# Refining a minibinder against Stage V sporulation protein S

Target, Stage V sporulation protein S from Bacillales: MLLFESYFYLALARFLKGRPFSKIAPSLGNKMAETTFALNASEKEALMGISQAIHLMSRYTFWESQCLVKAIAAMKMLERRQIESTLYLGTAKDEKGEFIAHAWLRSGPFYVTGSEGMERFTVVNKFAKRIESGM

Starting binder, 67 residues: SELEKKISKVEDQLGETFLQIMDVVGSGDESEKTKKKYKRLDEKMDELLEEEKELKEELAEEEAANQ

Two binder helices cover the site. Helix 1 makes polar contacts with target K17, K31 and N125, and rests against target F21 and a strand surface that includes L89, G90, A101 and H102. Helix 2 gathers around target F99 and nearby T91, K93 and E98.

All structures and binding outcomes here are computed, not measured. Each design is compared with the template, the best sequence so far.

## 1. M45R

With M45R in helix 2, the binder is predicted to bind far worse. Binder M45 lies against target T91 and F99, whereas the arginine variant cannot be placed reliably on the target. A long, charged side chain probably suits this largely nonpolar spot poorly. The starting sequence remains the template.

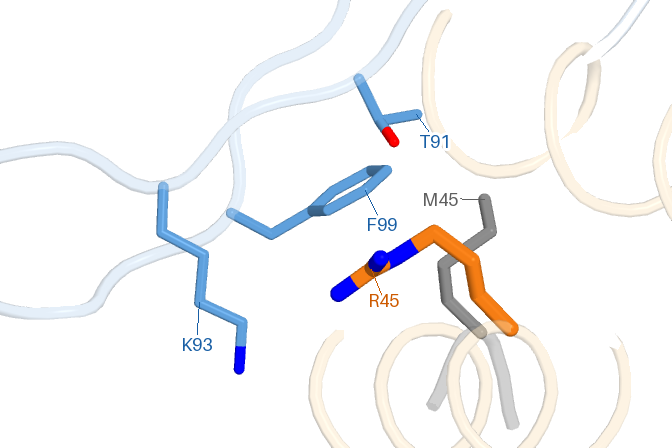
M45R near target T91, K93 and F99, with the old side chain gray, the new one orange and target residues blue. The close-ups each come from a single predicted structure, whose polar contacts are dashed; the text counts only contacts that most of the models share.

## 2. D23S

The binding prediction for D23S, in helix 1, is essentially no change. Binder D23 forms a salt bridge with target K17, while serine makes no lasting contact. The bridge seems to contribute little, as is common for charge pairs exposed to water. The template keeps D23.

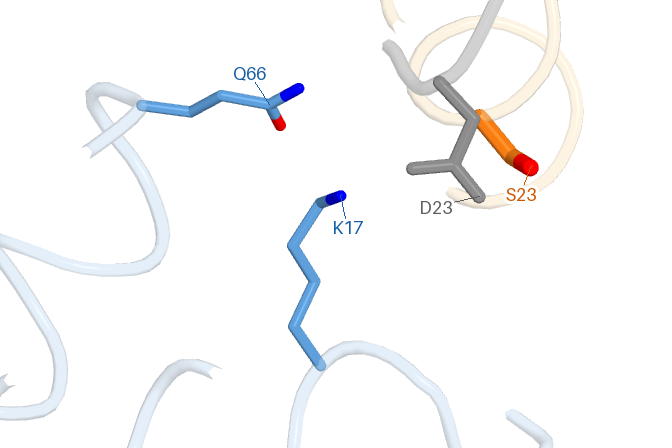
D23S with target K17 and Q66.

## 3. E11Q

Predicted binding by the E11Q variant surpasses that of the template. At this helix 1 position, both residues touch target M32 and form a backbone hydrogen bond with target N125. Glutamine removes a negative charge while preserving shape, but the unchanged contacts do not explain the gain. E11Q joins the template.

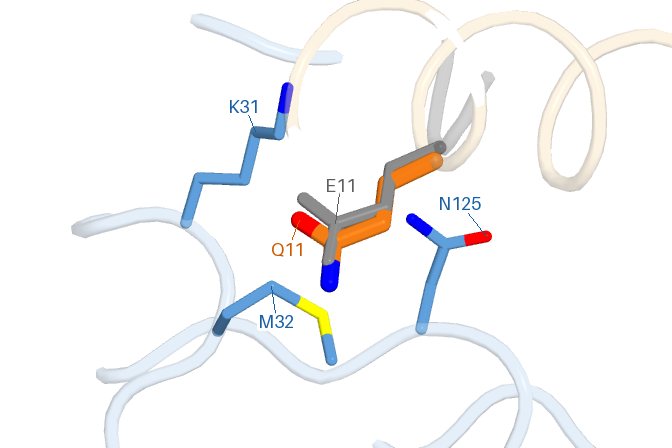
E11Q beside target K31, M32 and N125.

## 4. M45W

For the M45W variant, modelled binding is far worse. Methionine's fit against target T91 and F99 gives way to a complex with no dependable arrangement. Tryptophan is hydrophobic, so that property alone is apparently insufficient; its rigid double ring may be too large. M45 stays.

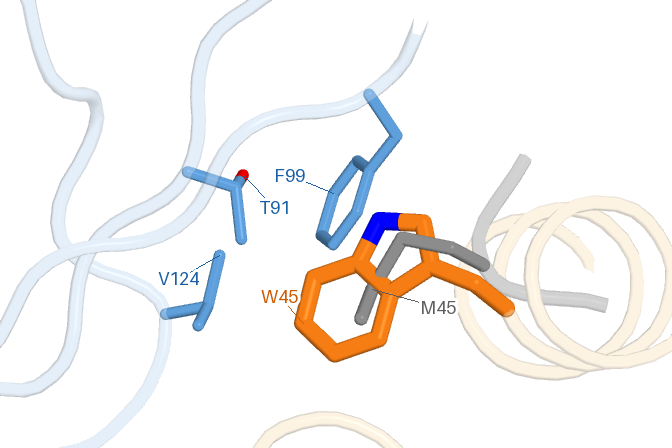
M45W near target T91, F99 and V124.

## 5. E16W

The prediction for E16W, in helix 1, is a large loss of binding. Binder E16 leans on target F21 and hydrogen-bonds to its backbone. With tryptophan, the binder's placement becomes uncertain. An indole cannot accept a hydrogen bond as a carboxylate does, which may account for the loss. The change is dropped.

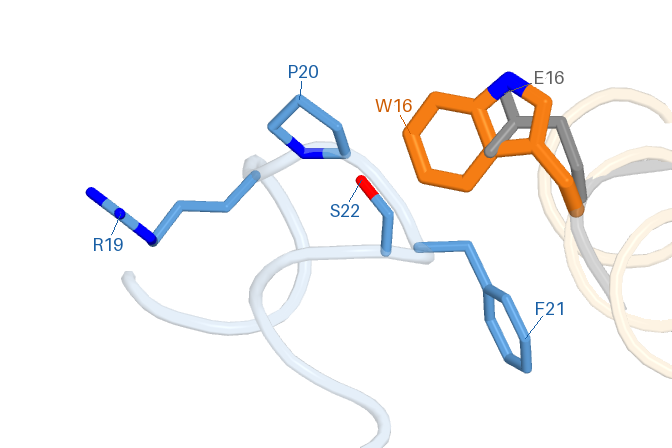
E16W laid onto the earlier design's pose, with target R19, P20, F21 and S22.

## 6. I21F and D42K

With I21F in helix 1 and D42K in helix 2, computed binding trails that of the template. The new phenylalanine extends isoleucine's contact with target F99 to I100 and A101. The lysine touches target E98 and F99 and forms a salt bridge with E98, but gives up aspartate's hydrogen bond to the F99 backbone.

Elsewhere, binder S8 loses its backbone hydrogen bond with target K31, and binder F18 trades target H102 for T91. New contacts need not make a better interface. Neither change can be blamed alone, and neither is kept.

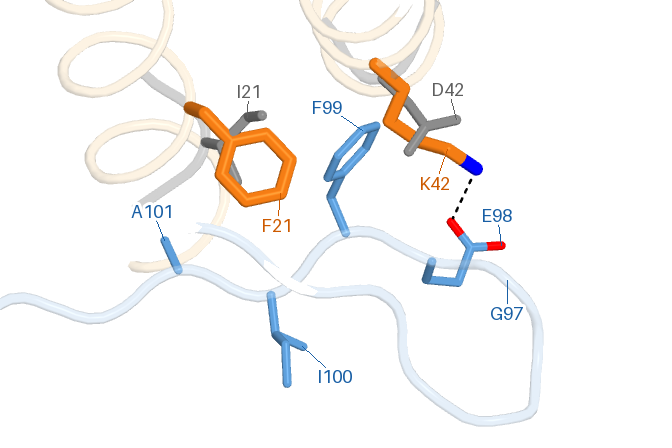
D42K and I21F along target G97, E98, F99, I100 and A101.

## 7. D42S

The D42S variant is predicted to bind better. Serine preserves the hydrogen bond to the backbone of target F99 and also settles against target E98, while binder Y38 gains packing with F99. A small, neutral hydroxyl plausibly supplies the bond without putting a negative charge beside E98. D42S is carried forward with E11Q.

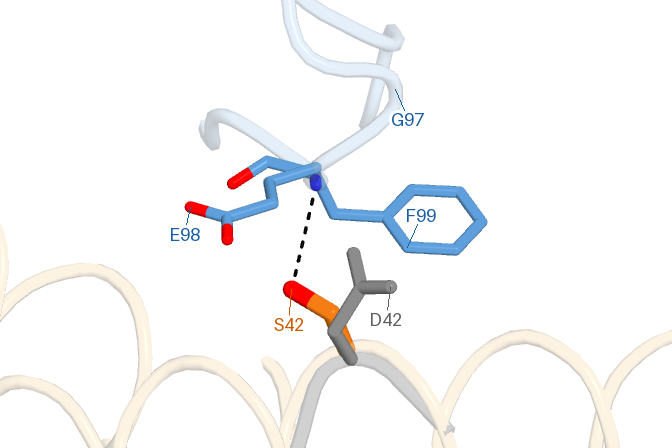
D42S beside target G97, E98 and F99.

## 8. E32A

The computed result for E32A, in helix 2, is no appreciable change in binding. Neither glutamate nor alanine engages the target steadily here, consistent with a position outside the interface. The template retains E32.

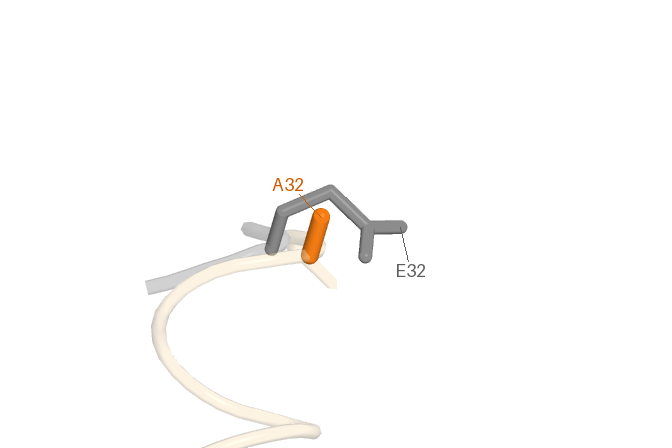
E32A, with no target residue close enough to be drawn.

## 9. S8F

Predicted binding by the S8F variant falls far behind that of the template. Binder S8, in helix 1, holds target K31 through side-chain and backbone hydrogen bonding; phenylalanine merely rests against it. Binder I21 and Y38 also lose packing with target F99, as does binder S42 with target E98. Replacing the small polar anchor with a ring may shift the whole binder. S8 stays.

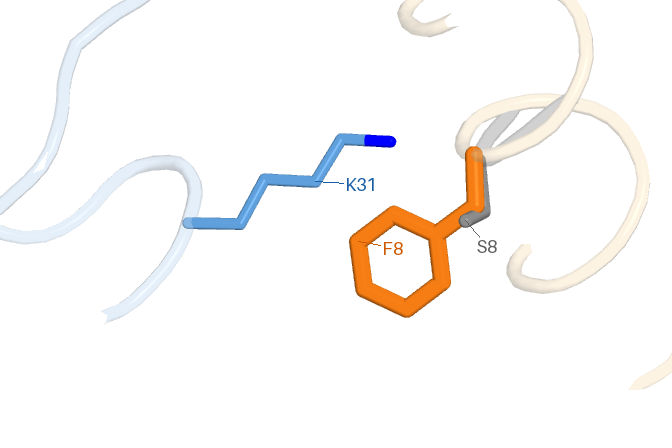
S8F next to target K31.

## 10. E16W

On the template that now carries D42S, E16W is predicted to bind far worse. This time the tryptophan can be placed, against target P20 and F21, but it lacks glutamate's hydrogen bond to the F21 backbone. Binder S42 also loses its contacts with target E98 and F99, and binder Y38 its packing with F99. The added ring surface seems a poor exchange, and the template is unchanged.

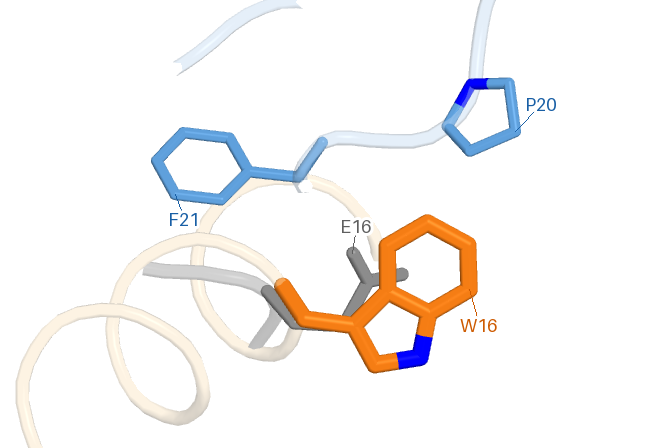
E16W with target P20 and F21.

## 11. E16V

The binding prediction for E16V is a large loss. Valine still touches target F21, but the hydrogen bond to its backbone disappears. Since a small hydrophobic residue and a large one both fare badly, the missing bond is a likelier cause than bulk alone. E16 is retained.

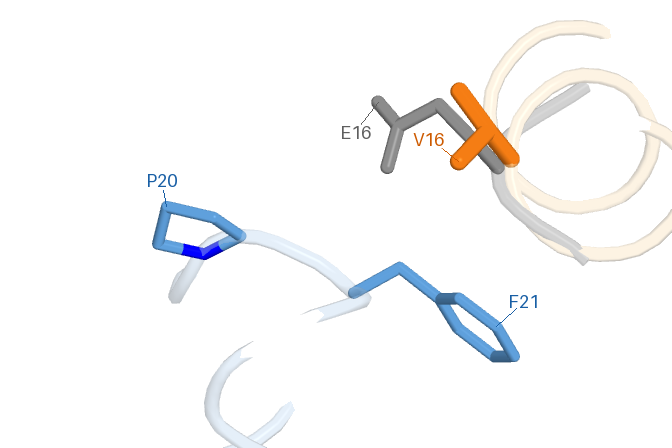
E16V with target P20 and F21.

## 12. M45R

With M45R on the current template, modelled binding trails by a wide margin. Binder M45 sits against target F99, and arginine again leaves the complex without a reliable arrangement. E11Q and D42S have apparently made this position no more welcoming to it. The change is discarded.

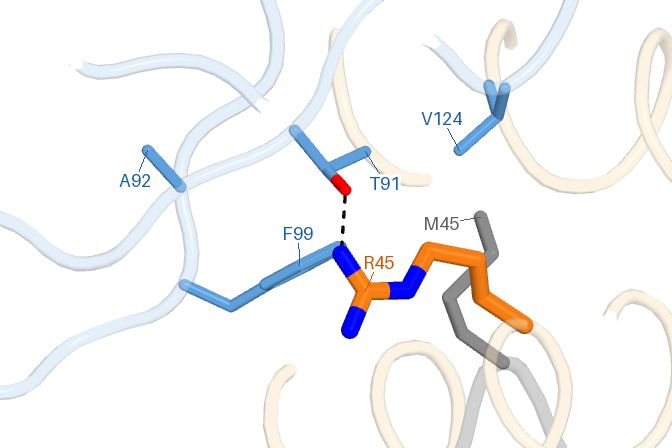
M45R near target T91, A92, F99 and V124.

## 13. D12Y and L49P

The variant with D12Y in helix 1 and L49P in helix 2 is expected to bind far worse. Tyrosine exchanges aspartate's salt bridge with target K31 for packing against target F21, A25 and K31. Proline loses leucine's contact with target F99 and, lacking a backbone NH, may distort the helix.

Backbone hydrogen bonds from binder S8 and G15 to target K31 and N125, respectively, also vanish. Either change could be responsible, and both are dropped.

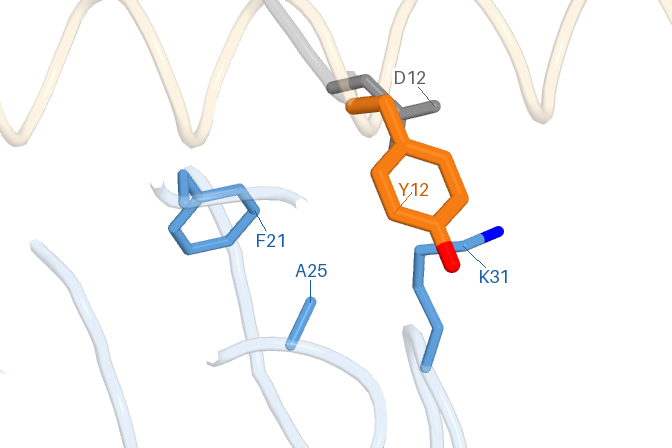
D12Y among target F21, A25 and K31.

## 14. S42W

The computed result for S42W is a large loss of binding. Serine fits against target E98 and bonds to the F99 backbone, while tryptophan yields no trustworthy placement of the binder. So close an approach to the target's main chain probably leaves little room for a bulky ring. S42 stays.

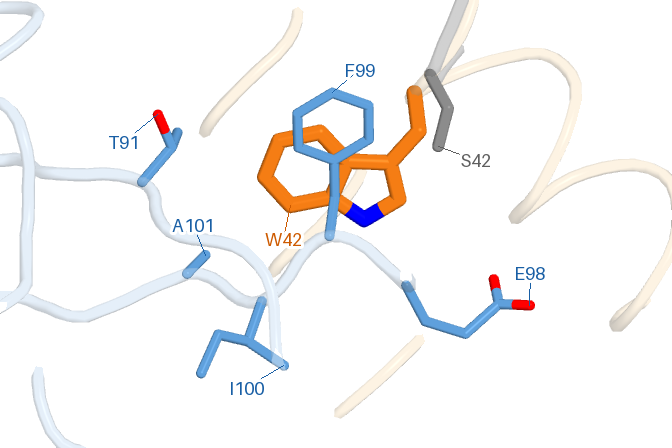
S42W with target T91, E98, F99, I100 and A101.

## 15. D23I

Predicted binding by the D23I variant trails that of the template. Isoleucine gives up the salt bridge with target K17 and finds no steady partner. Serine lost the same bridge without evident cost on an earlier template, so the contacts alone do not explain this. An exposed, branched hydrophobic side chain may be the difficulty. D23 is kept.

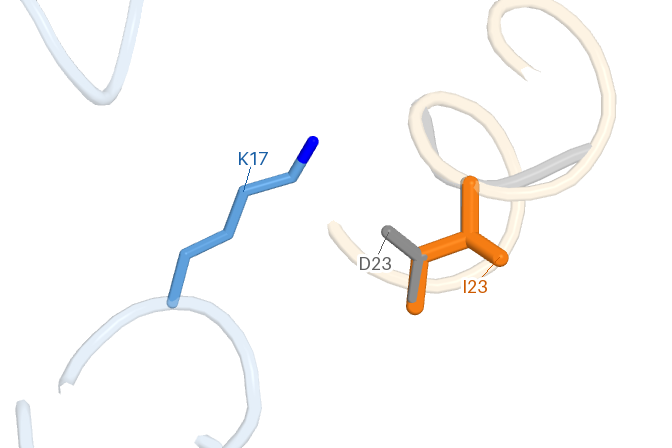
D23I near target K17.

## 16. D46Y

For D46Y, in helix 2, modelled binding is far worse. Tyrosine maintains contact with target F99 but cannot reproduce aspartate's salt bridge with target K93. Binder G15 also loses its backbone hydrogen bond with target N125, and binder I21 and S42 lose packing. New contacts from binder Q11 to target K31 and binder M22 to target Q66 apparently do not compensate. This charge pair may help position the binder, and the template keeps it.

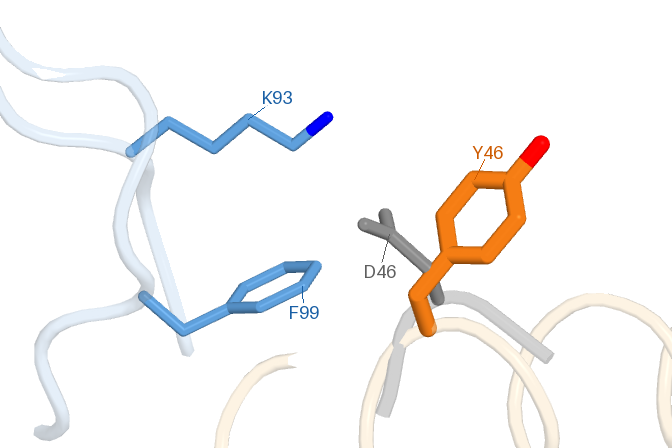
D46Y beside target K93 and F99.

## 17. Y38H

The binding prediction for Y38H, in helix 2, is a gain. Histidine retains tyrosine's contact with target E98 and its hydrogen bond to the F99 backbone, though not its packing with F99. Binder K39 now touches target E98, and binder S42 hydrogen-bonds to it. The smaller polar ring may let its neighbours approach more favorably. Y38H enters the template.

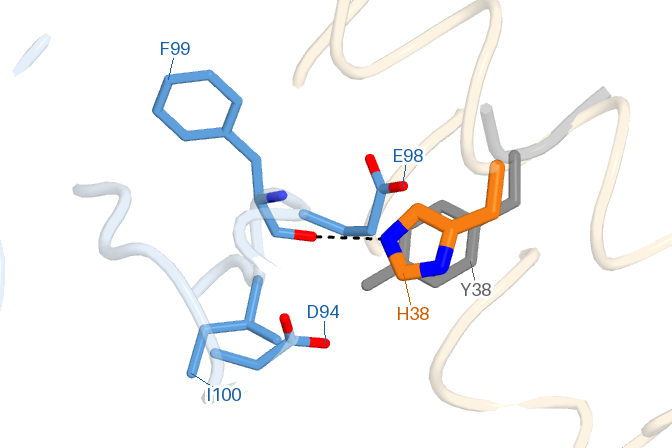
Y38H with target D94, E98, F99 and I100.

## 18. M22D and M45H

With M22D in helix 1 and M45H in helix 2, predicted binding surpasses that of the template. Binder M22 lies against target K17, C67, L68, A101 and H102; aspartate keeps the A101 packing and forms a salt bridge with K17. Binder H45 preserves methionine's contacts with target T91 and F99, reaches V124 and adds a hydrogen bond to T91. Target E98 gains a hydrogen bond with binder H38, while losing its bond with binder S42 and its contact with binder K39.

Both new residues find polar partners, and compact histidine may fit where arginine and tryptophan do not. Neither change is tried alone, so the credit belongs to the pair. Both are carried forward.

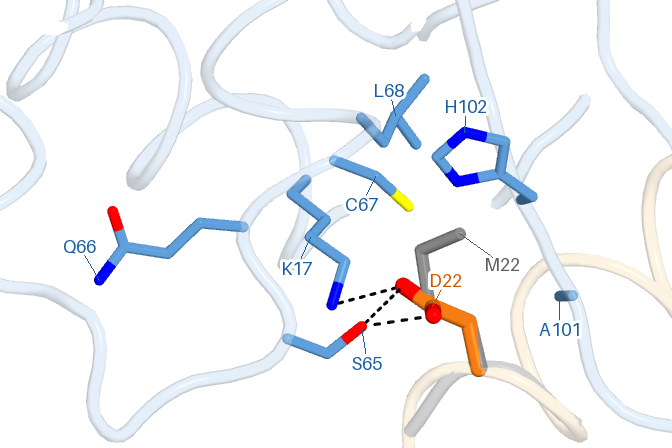
M22D among target K17, Q66, C67, L68, A101 and H102.

## 19. E16R and F18I

The variant with E16R and F18I, both in helix 1, is predicted to bind worse. Arginine only grazes target F21 and loses the bond to its backbone. Isoleucine keeps phenylalanine's contact with target L89 but exchanges G90, A101 and H102 for T91 and V124.

Despite some new packing elsewhere, binder G15 loses its bond with target N125, binder D46 loses its bridge with target K93, and binder K35 approaches the like charge of target K96. The two changes' effects cannot be separated, and neither is kept.

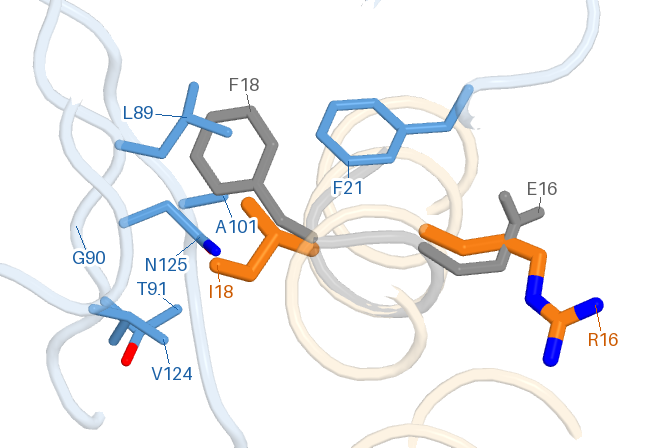
F18I and E16R with target F21, L89, G90, T91, A101, V124 and N125.

## The resulting binder

The best design overall: SELEKKISKVQDQLGETFLQIDDVVGSGDESEKTKKKHKRLSEKHDELLEEEKELKEELAEEEAANQ

It carries E11Q, M22D, Y38H, D42S and M45H. It is predicted to bind far better than the starting sequence, and its interface is modelled with confidence.

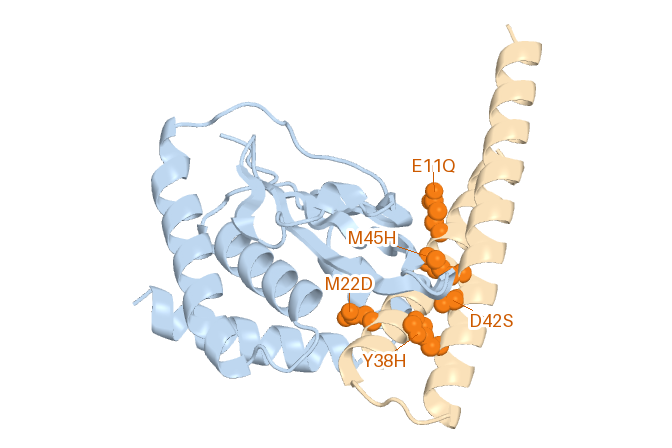
The final complex, with the target pale blue, the binder pale orange and side chains that differ from the start as orange spheres.

## What this target wants from a binder

On helix 1, the predictions favor polar anchors: a small hydrogen-bonding S8 facing target K31, and E16 reaching the backbone of target F21. Neutral glutamine is preferred to glutamate at position 11. The best design also pairs binder D12 with target K31 and binder D22 with target K17, and lays binder F18 on the strand surface, although these positions are only varied alongside others. Position 23 tolerates serine but fares worse with isoleucine.

On helix 2, the predictions favor compact polar residues, H38 and S42, against target E98 and the F99 backbone, with acidic D46 opposite target K93. Position 45 suits a medium-sized side chain against target T91 and F99: methionine, or histidine together with M22D. Binder I21 and L49 complete the hydrophobic packing around that phenylalanine.

The predictions argue against large aromatics at binder positions 8, 16, 42 and 46, valine at 16, and arginine or tryptophan at 45. Proline within a helix is a general risk. Above all, they favor preserving hydrogen bonds to the target's backbone over adding hydrophobic bulk.